Scientist: How does an antibody grip a surface of strands and loops that mixes greasy patches, positive charges and polar backbone? The target is a T9SS type A sorting domain-containing protein from an Ignavibacteria bacterium.

Target: MIGTPDNFSLTQNYPNPFNPSTKISYSIPSEGKVSLSIFDMTGKEVKSLVNSVQTAGYYSVSFDGSSLASGVYYYRVTVTGQNNFVATRKMLLVK

Starting Fv: VH: EVQLVESGGGLVQPGGSLRLSCAASGFTSDDDDSTWVRQAPGKGLEWVSVILDFGFTNYADSVKGRFTISRHNSKNTLFLQMNSLRAEDTAVYYCARFLYDDNTYVWGQGTTVTVSS VL: DIQMTQSPSSLSASVGDRVTITCRASQSIIPALNWYQQKPGKAPKLLIFAANNRNTGAPSRFSGSGSGTDFTLTISSLQPEDFATYYCQQGYSFPRYTFGQGTKLEIK

This is the structural model for those sequences.
């Protein structure tokens, strides 16, 4: 039985490299406001995937890069609640 | 255990050049950005430059065109080439890594650059 | 760039005092606000990350809070080793992560 997560996490997207779709997974150990966004190499936000209150749990979100150029992108999760979390990872789009 | 060790600081005249080095050890991930941050005497911390994957770089406006950040050997060695130095560049220069796992900096010990006549 | 403004620039306090330092960002950065302690001649040392998480090894008398643009570092009972300069830093706006100007905490 998996239960609720003990810790925050942001994992490497799978597949990576990706073409044109990938999944981004994260976990939160308690309820919080979650933001998950995608950025290009200049720091410009290119997509917001999650912006809502979520309960404790494991989450997986699909991302479709079909409208984007091949290259390195960043995804960042933020969680605000009793304890906060911020993490960022890189992903590679290869069309 | 991660470590960052800077070297190459010294005394230089205005208009001169200096190259700083930073040796990194103990890092197990490529999810970090290599960064230079400086601190003028009695002043605060100022972000200077970052080098990202595929050679993408970014600089503070105050050093653009004069400083060049570069990297060698899988992020084990970081450099800052400083040209056309000015008195306001006098500072302790820290090598730092911005850790994406928690969006925080890890710091070296610093190396001192003094630009004066 | 996101400007980070600390208040006060300096303060004097006695051992045992409760001390509060504030940091304001020019736009929302929640929760990506970090606090560092720096002693003379030393590199900055991380105390608080993500606004309210105490770093491993940071004394329990240090706590952080805040939302949106306004953040606070609190030292519940000041100790002699806490006299230092404190910096806030936003870890939000890739790739130029800016710092506050610092707050120097001195013994009264």

Colleague: All structures and binding outcomes here are predicted, not measured. H: and L: mark heavy and light chain residues, numbered sequentially; target residues have no prefix. Each mutant builds on the reference, the best design so far.

Scientist: What about H:N103D+L:I30G+L:N53F? H:N103 touches V86 and hydrogen-bonds to T88, L:I30 meets T80, and L:N53 bonds to the N84 backbone.

Colleague: The modelled interface deteriorates sharply. The aspartate only grazes F85, V86 and A87, glycine has no steady contact, and phenylalanine meets F8 instead. Losing both hydrogen bonds probably hurts.

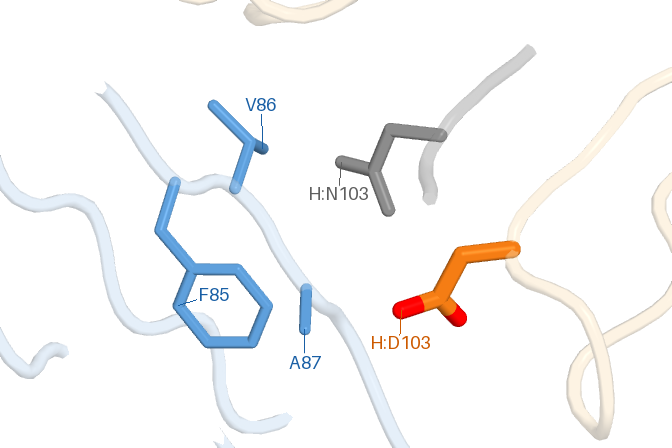
H:N103D near F85, V86 and A87, with the old binder overlaid on the new pose (old side chain gray, new orange, target blue). The close-ups each come from a single predicted structure, whose polar contacts are dashed; the description keeps to bonds found in a majority of the models.

Scientist: And H:Y100K+L:Y92R+L:F94L? In CDR-H3, H:Y100 touches Y74 and K90 and pairs backbones with T88. In CDR-L3, L:Y92 bonds to R76, while L:F94 covers M41, T42, G43 and Y74.

Colleague: This is expected to be a far weaker binder, with no reliable placement on the target. The added positive charges may clash with K90 and R76.

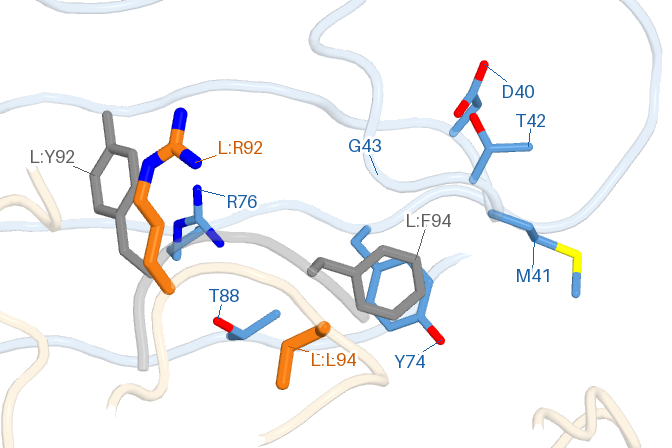
L:F94L and L:Y92R with M41, Y74 and R76.

Scientist: H:D53W+L:N53T? H:D53 forms a salt bridge with K90, and L:N53 holds the N84 backbone.

Colleague: The modelled interface deteriorates badly. Threonine keeps its hydrogen bond, but tryptophan merely rests against K90, and the H:D31 bridge to R89 also goes. Lost charge pairing is the likely cost.

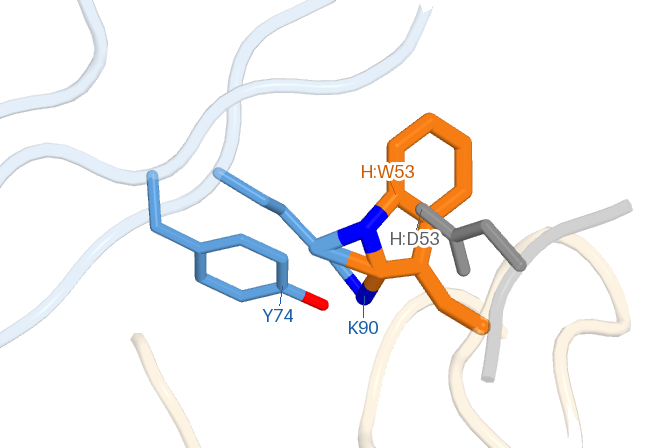
H:D53W near Y74 and K90, with the old binder overlaid on the new pose.

Scientist: L:N52H+L:F94W? L:N52, in CDR-L2, bonds to the backbone of Q82 and N84; L:F94 lies against the M41 loop and Y74.

Colleague: A much weaker binder is expected. Histidine bonds only to N84, and tryptophan loses T42. Both may be too bulky.

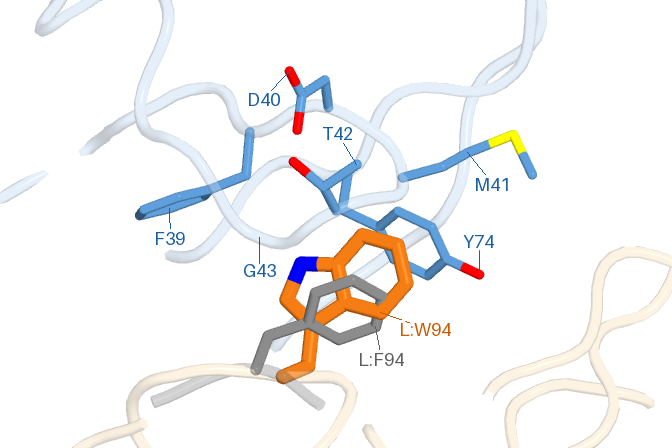
L:F94W with M41, T42, G43 and Y74.

Scientist: H:F56V+H:Y100Q? H:F56 touches M41, and H:Y100 spans Y74, T88 and K90.

Colleague: The modelled interface is essentially unchanged. Valine still reaches M41, and glutamine retains the T88 backbone bond, so neither ring seems essential.

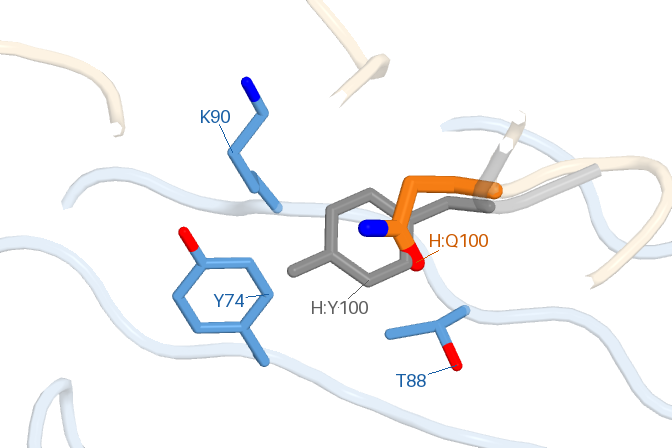
H:Y100Q with Y74, T88 and K90.

Scientist: H:D102R+L:P31V? H:D102 skims V86, while L:P31, in CDR-L1, sits against T78, T80, N84 and V86.

Colleague: This is expected to be a stronger binder and becomes the reference. Arginine still only skims V86, valine touches T80 and N84, and L:I30 shifts from T80 to T78. Replacing proline may let the loop settle, though the contacts don't clearly explain the gain.

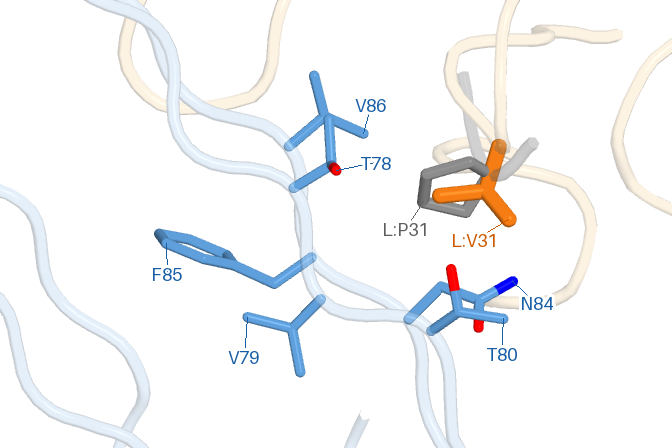
L:P31V with T78, T80, N84 and V86.

Scientist: H:Y100I+L:A51Y+L:Y92E? The tyrosines hold T88 and R76 respectively, and L:A51 just brushes N84.

Colleague: The modelled interface deteriorates drastically, leaving no dependable pose. A large ring might crowd CDR-L2, but no contacts are available to check.

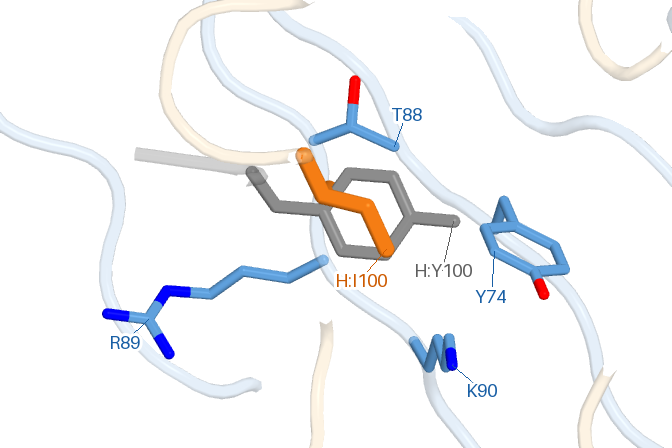
H:Y100I with Y74, T88, R89 and K90.

Scientist: L:N52D+L:Y92P? L:N52 bonds to Q82 and N84, and L:Y92 to R76.

Colleague: Expect a weaker binder. Aspartate keeps a bond to N84 but loses the backbone bonds, plausibly because it lacks asparagine's amide donor. Proline leaves R76 for V86, A87 and T88.

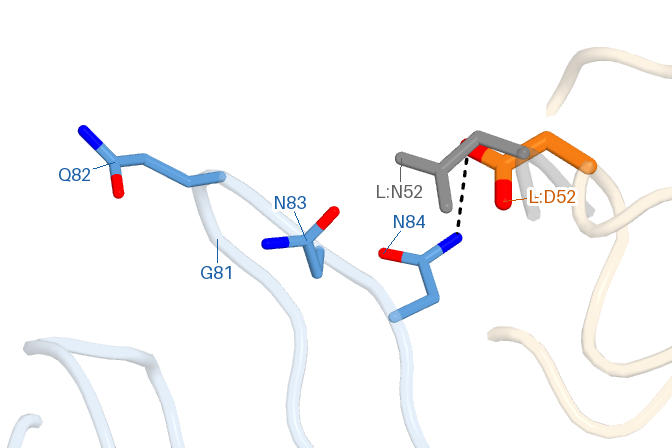
L:N52D with Q82, N83 and N84.

Scientist: H:D32E+L:F94E? H:D32 is at the fringe of K90, and L:F94 contacts M41, G43 and Y74.

Colleague: The modelled interface deteriorates. H:E32 stays peripheral. L:E94 gains a salt bridge to R76 and a backbone bond to G43, but loses M41. Those gains may not repay putting a charge against a greasy patch.

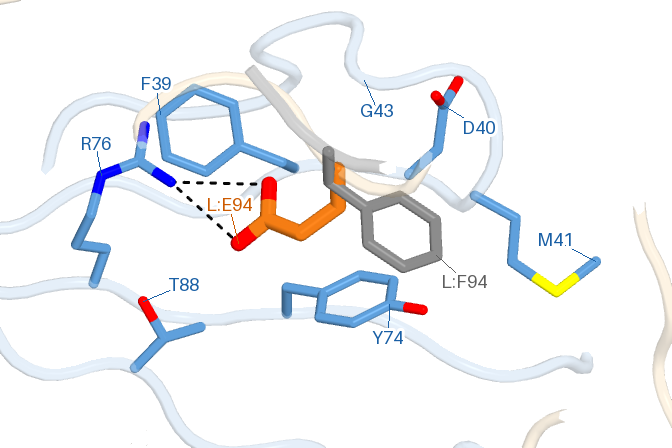
L:F94E with M41, G43, Y74 and R76.

Scientist: H:Y100L+L:F94L+L:P95F? H:Y100 touches Y74, T88 and K90, L:F94 covers M41, G43 and Y74, and L:P95 has no consistent contact.

Colleague: The modelled interface improves, making this the reference. H:L100 keeps Y74 and the T88 backbone bond. L:L94 reaches F39, G43 and Y74, while L:F95 covers M41, T42, G43 and Y74. Two hydrophobic side chains now share that patch, which probably helps, though no mutation is isolated.

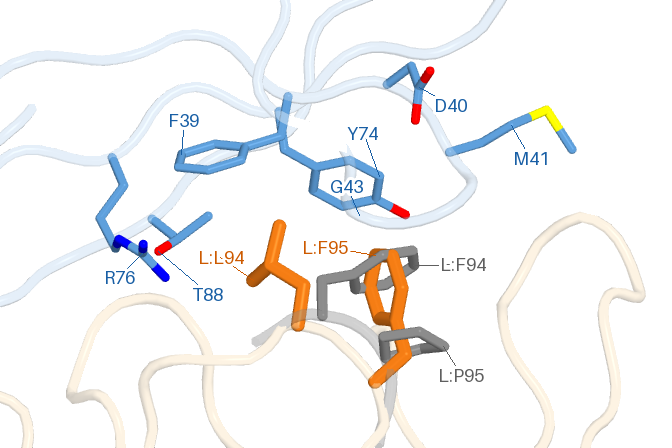
L:F94L and L:P95F with F39, M41, G43 and Y74.

Scientist: L:A50Q+L:N52Q? L:A50 bonds to N84 through its backbone, and L:N52 bonds to Q82 and N84.

Colleague: It is expected to be a far weaker binder. Neither glutamine holds N84, L:Q50 only grazes V86, and L:N53 loses its N84 bond too. Longer side chains apparently push CDR-L2 away.

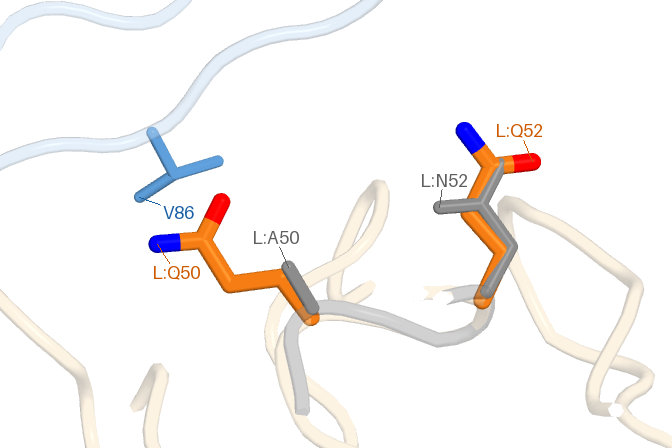
L:N52Q and L:A50Q near V86, with the old binder overlaid on the new pose.

Scientist: H:F54E+L:Y92T+L:F95I? H:F54, in CDR-H2, covers M41, V72 and Y74. L:Y92 holds R76, and L:F95 spans the M41 loop and Y74.

Colleague: Here the modelled interface deteriorates. Glutamate bridges to K90 but gives up M41 and Y74, threonine hardly reaches R76, and isoleucine keeps only M41 and T42. Reduced hydrophobic cover probably outweighs the new charge pairing.

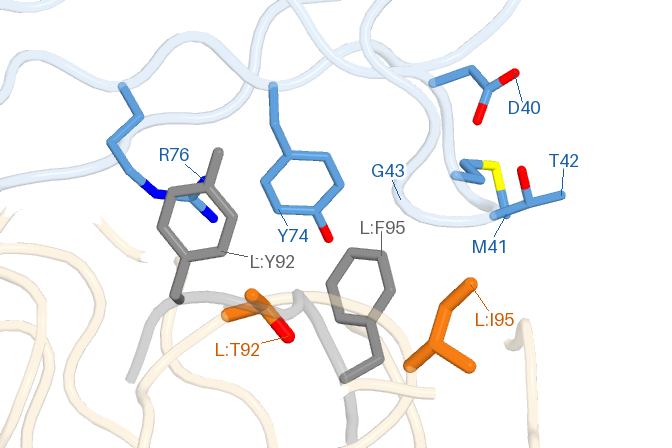
L:F95I and L:Y92T with M41, T42, Y74 and R76.

Scientist: H:F54S+H:L100F+H:N103D? H:F54 lies on that same patch, H:L100 touches Y74 and pairs backbones with T88, and H:N103 touches V86.

Colleague: A much weaker binder is expected. Serine scarcely meets M41, phenylalanine keeps both neighbours but loses the backbone bond, and aspartate puts a charge against V86. Any of these could contribute.

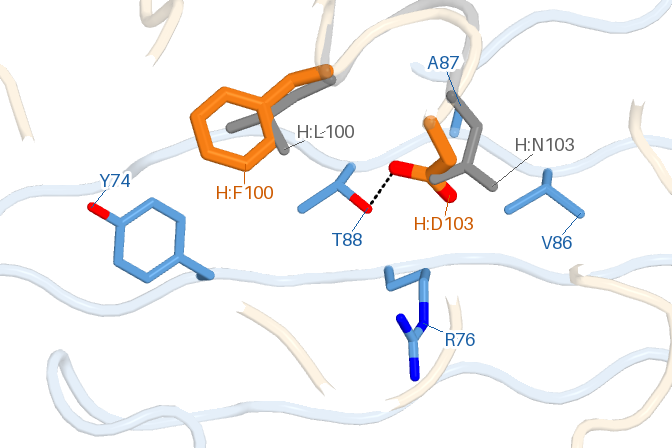
H:L100F and H:N103D with Y74, V86 and T88.

Scientist: H:D30S+H:F54I? H:D30 has no lasting contact, and H:F54 meets M41, V72 and Y74.

Colleague: The modelled interface holds level. Serine stays clear of the target, and isoleucine keeps M41 and V72, suggesting that hydrophobic bulk matters more there than a ring.

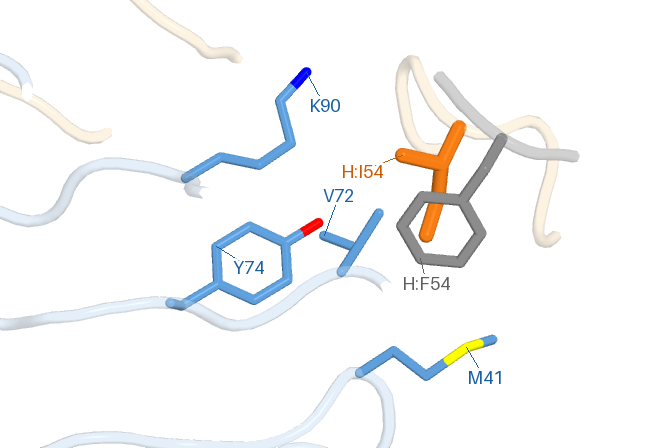
H:F54I with M41, V72 and Y74.

Scientist: H:L100N+L:N52F? H:L100 contacts Y74 and T88, and L:N52 bonds to Q82 and N84.

Colleague: The modelled interface deteriorates steeply. H:N100 keeps the T88 bond but loses Y74, while phenylalanine leans on N83 and N84 without hydrogen bonds. Since glutamine was tolerated at H:100, I suspect L:N52F more.

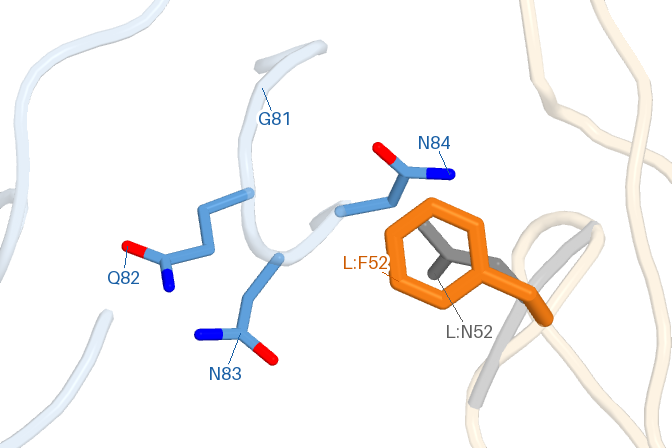
L:N52F with Q82, N83 and N84.

Scientist: H:D101N+H:R102F? H:D101 lightly brushes V86, A87 and T88, and H:R102 just V86.

Colleague: This is expected to bind about as well as the reference. Both contacts remain glancing, with asparagine also brushing R89, so charge seems to matter little at this edge.

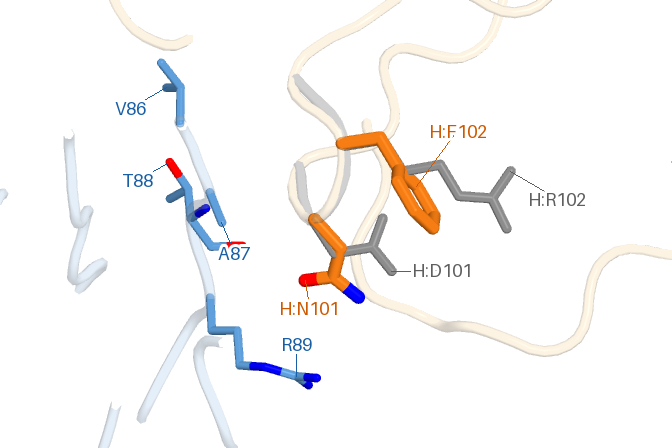
H:D101N and H:R102F with V86, A87, T88 and R89.

Scientist: L:I30P+L:Y92D? L:I30 rests on T78, and L:Y92 lies against R76, bonding to it through the backbone.

Colleague: The modelled interface neither improves nor deteriorates appreciably. Proline only grazes T78, while aspartate keeps the backbone bond and adds a salt bridge to R76, perhaps compensating for the ring.

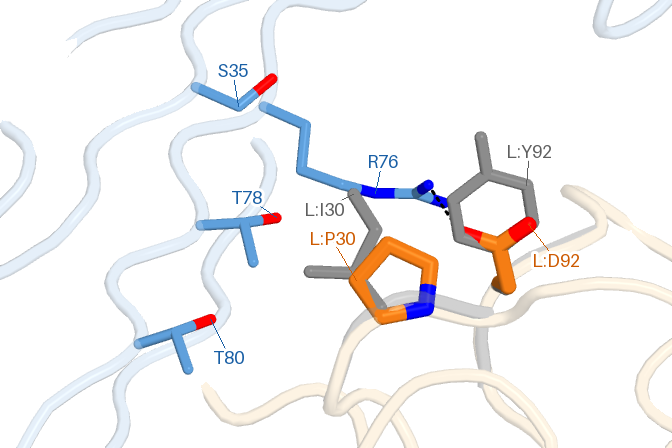
L:Y92D and L:I30P with R76 and T78.

Scientist: Which design comes out best?

Colleague: The one carrying H:D102R+L:P31V and H:Y100L+L:F94L+L:P95F. It is expected to be a far stronger binder than the start, and its interface is confidently predicted.

Final Fv: VH: EVQLVESGGGLVQPGGSLRLSCAASGFTSDDDDSTWVRQAPGKGLEWVSVILDFGFTNYADSVKGRFTISRHNSKNTLFLQMNSLRAEDTAVYYCARFLLDRNTYVWGQGTTVTVSS VL: DIQMTQSPSSLSASVGDRVTITCRASQSIIVALNWYQQKPGKAPKLLIFAANNRNTGAPSRFSGSGSGTDFTLTISSLQPEDFATYYCQQGYSLFRYTFGQGTKLEIK

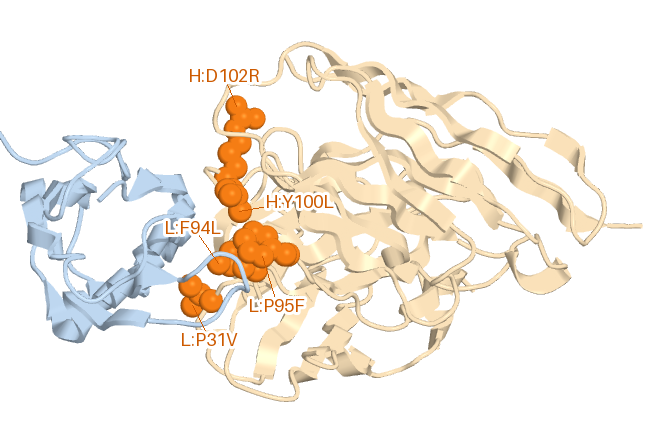
The final complex, with the target pale blue, the binder pale orange and the changed side chains as orange spheres.

Scientist: So what does this target want?

Colleague: The predictions favor hydrophobic cover over F39, M41, V72 and Y74: leucine at L:94 beside phenylalanine at L:95, with phenylalanine or isoleucine at H:54. Around Q82 and N84, they favor a compact CDR-L2, with L:A50, L:N52 and L:N53 making hydrogen bonds. Every mutant replacing L:N52 fares worse, though each carries another change.

They also favor backbone bonds from H:100 to T88 and from L:92 to R76, with leucine and tyrosine there in the best design, and glutamine and aspartate respectively tolerated. H:D53 pairs with K90, and L:V31 sits against T80 and N84, while H:30, H:101 and H:102 look permissive.

The changes to avoid appear to be positive charges facing R76 or K90, bulkier residues in CDR-L2, aspartate at H:103, and trading hydrophobic cover for a salt bridge.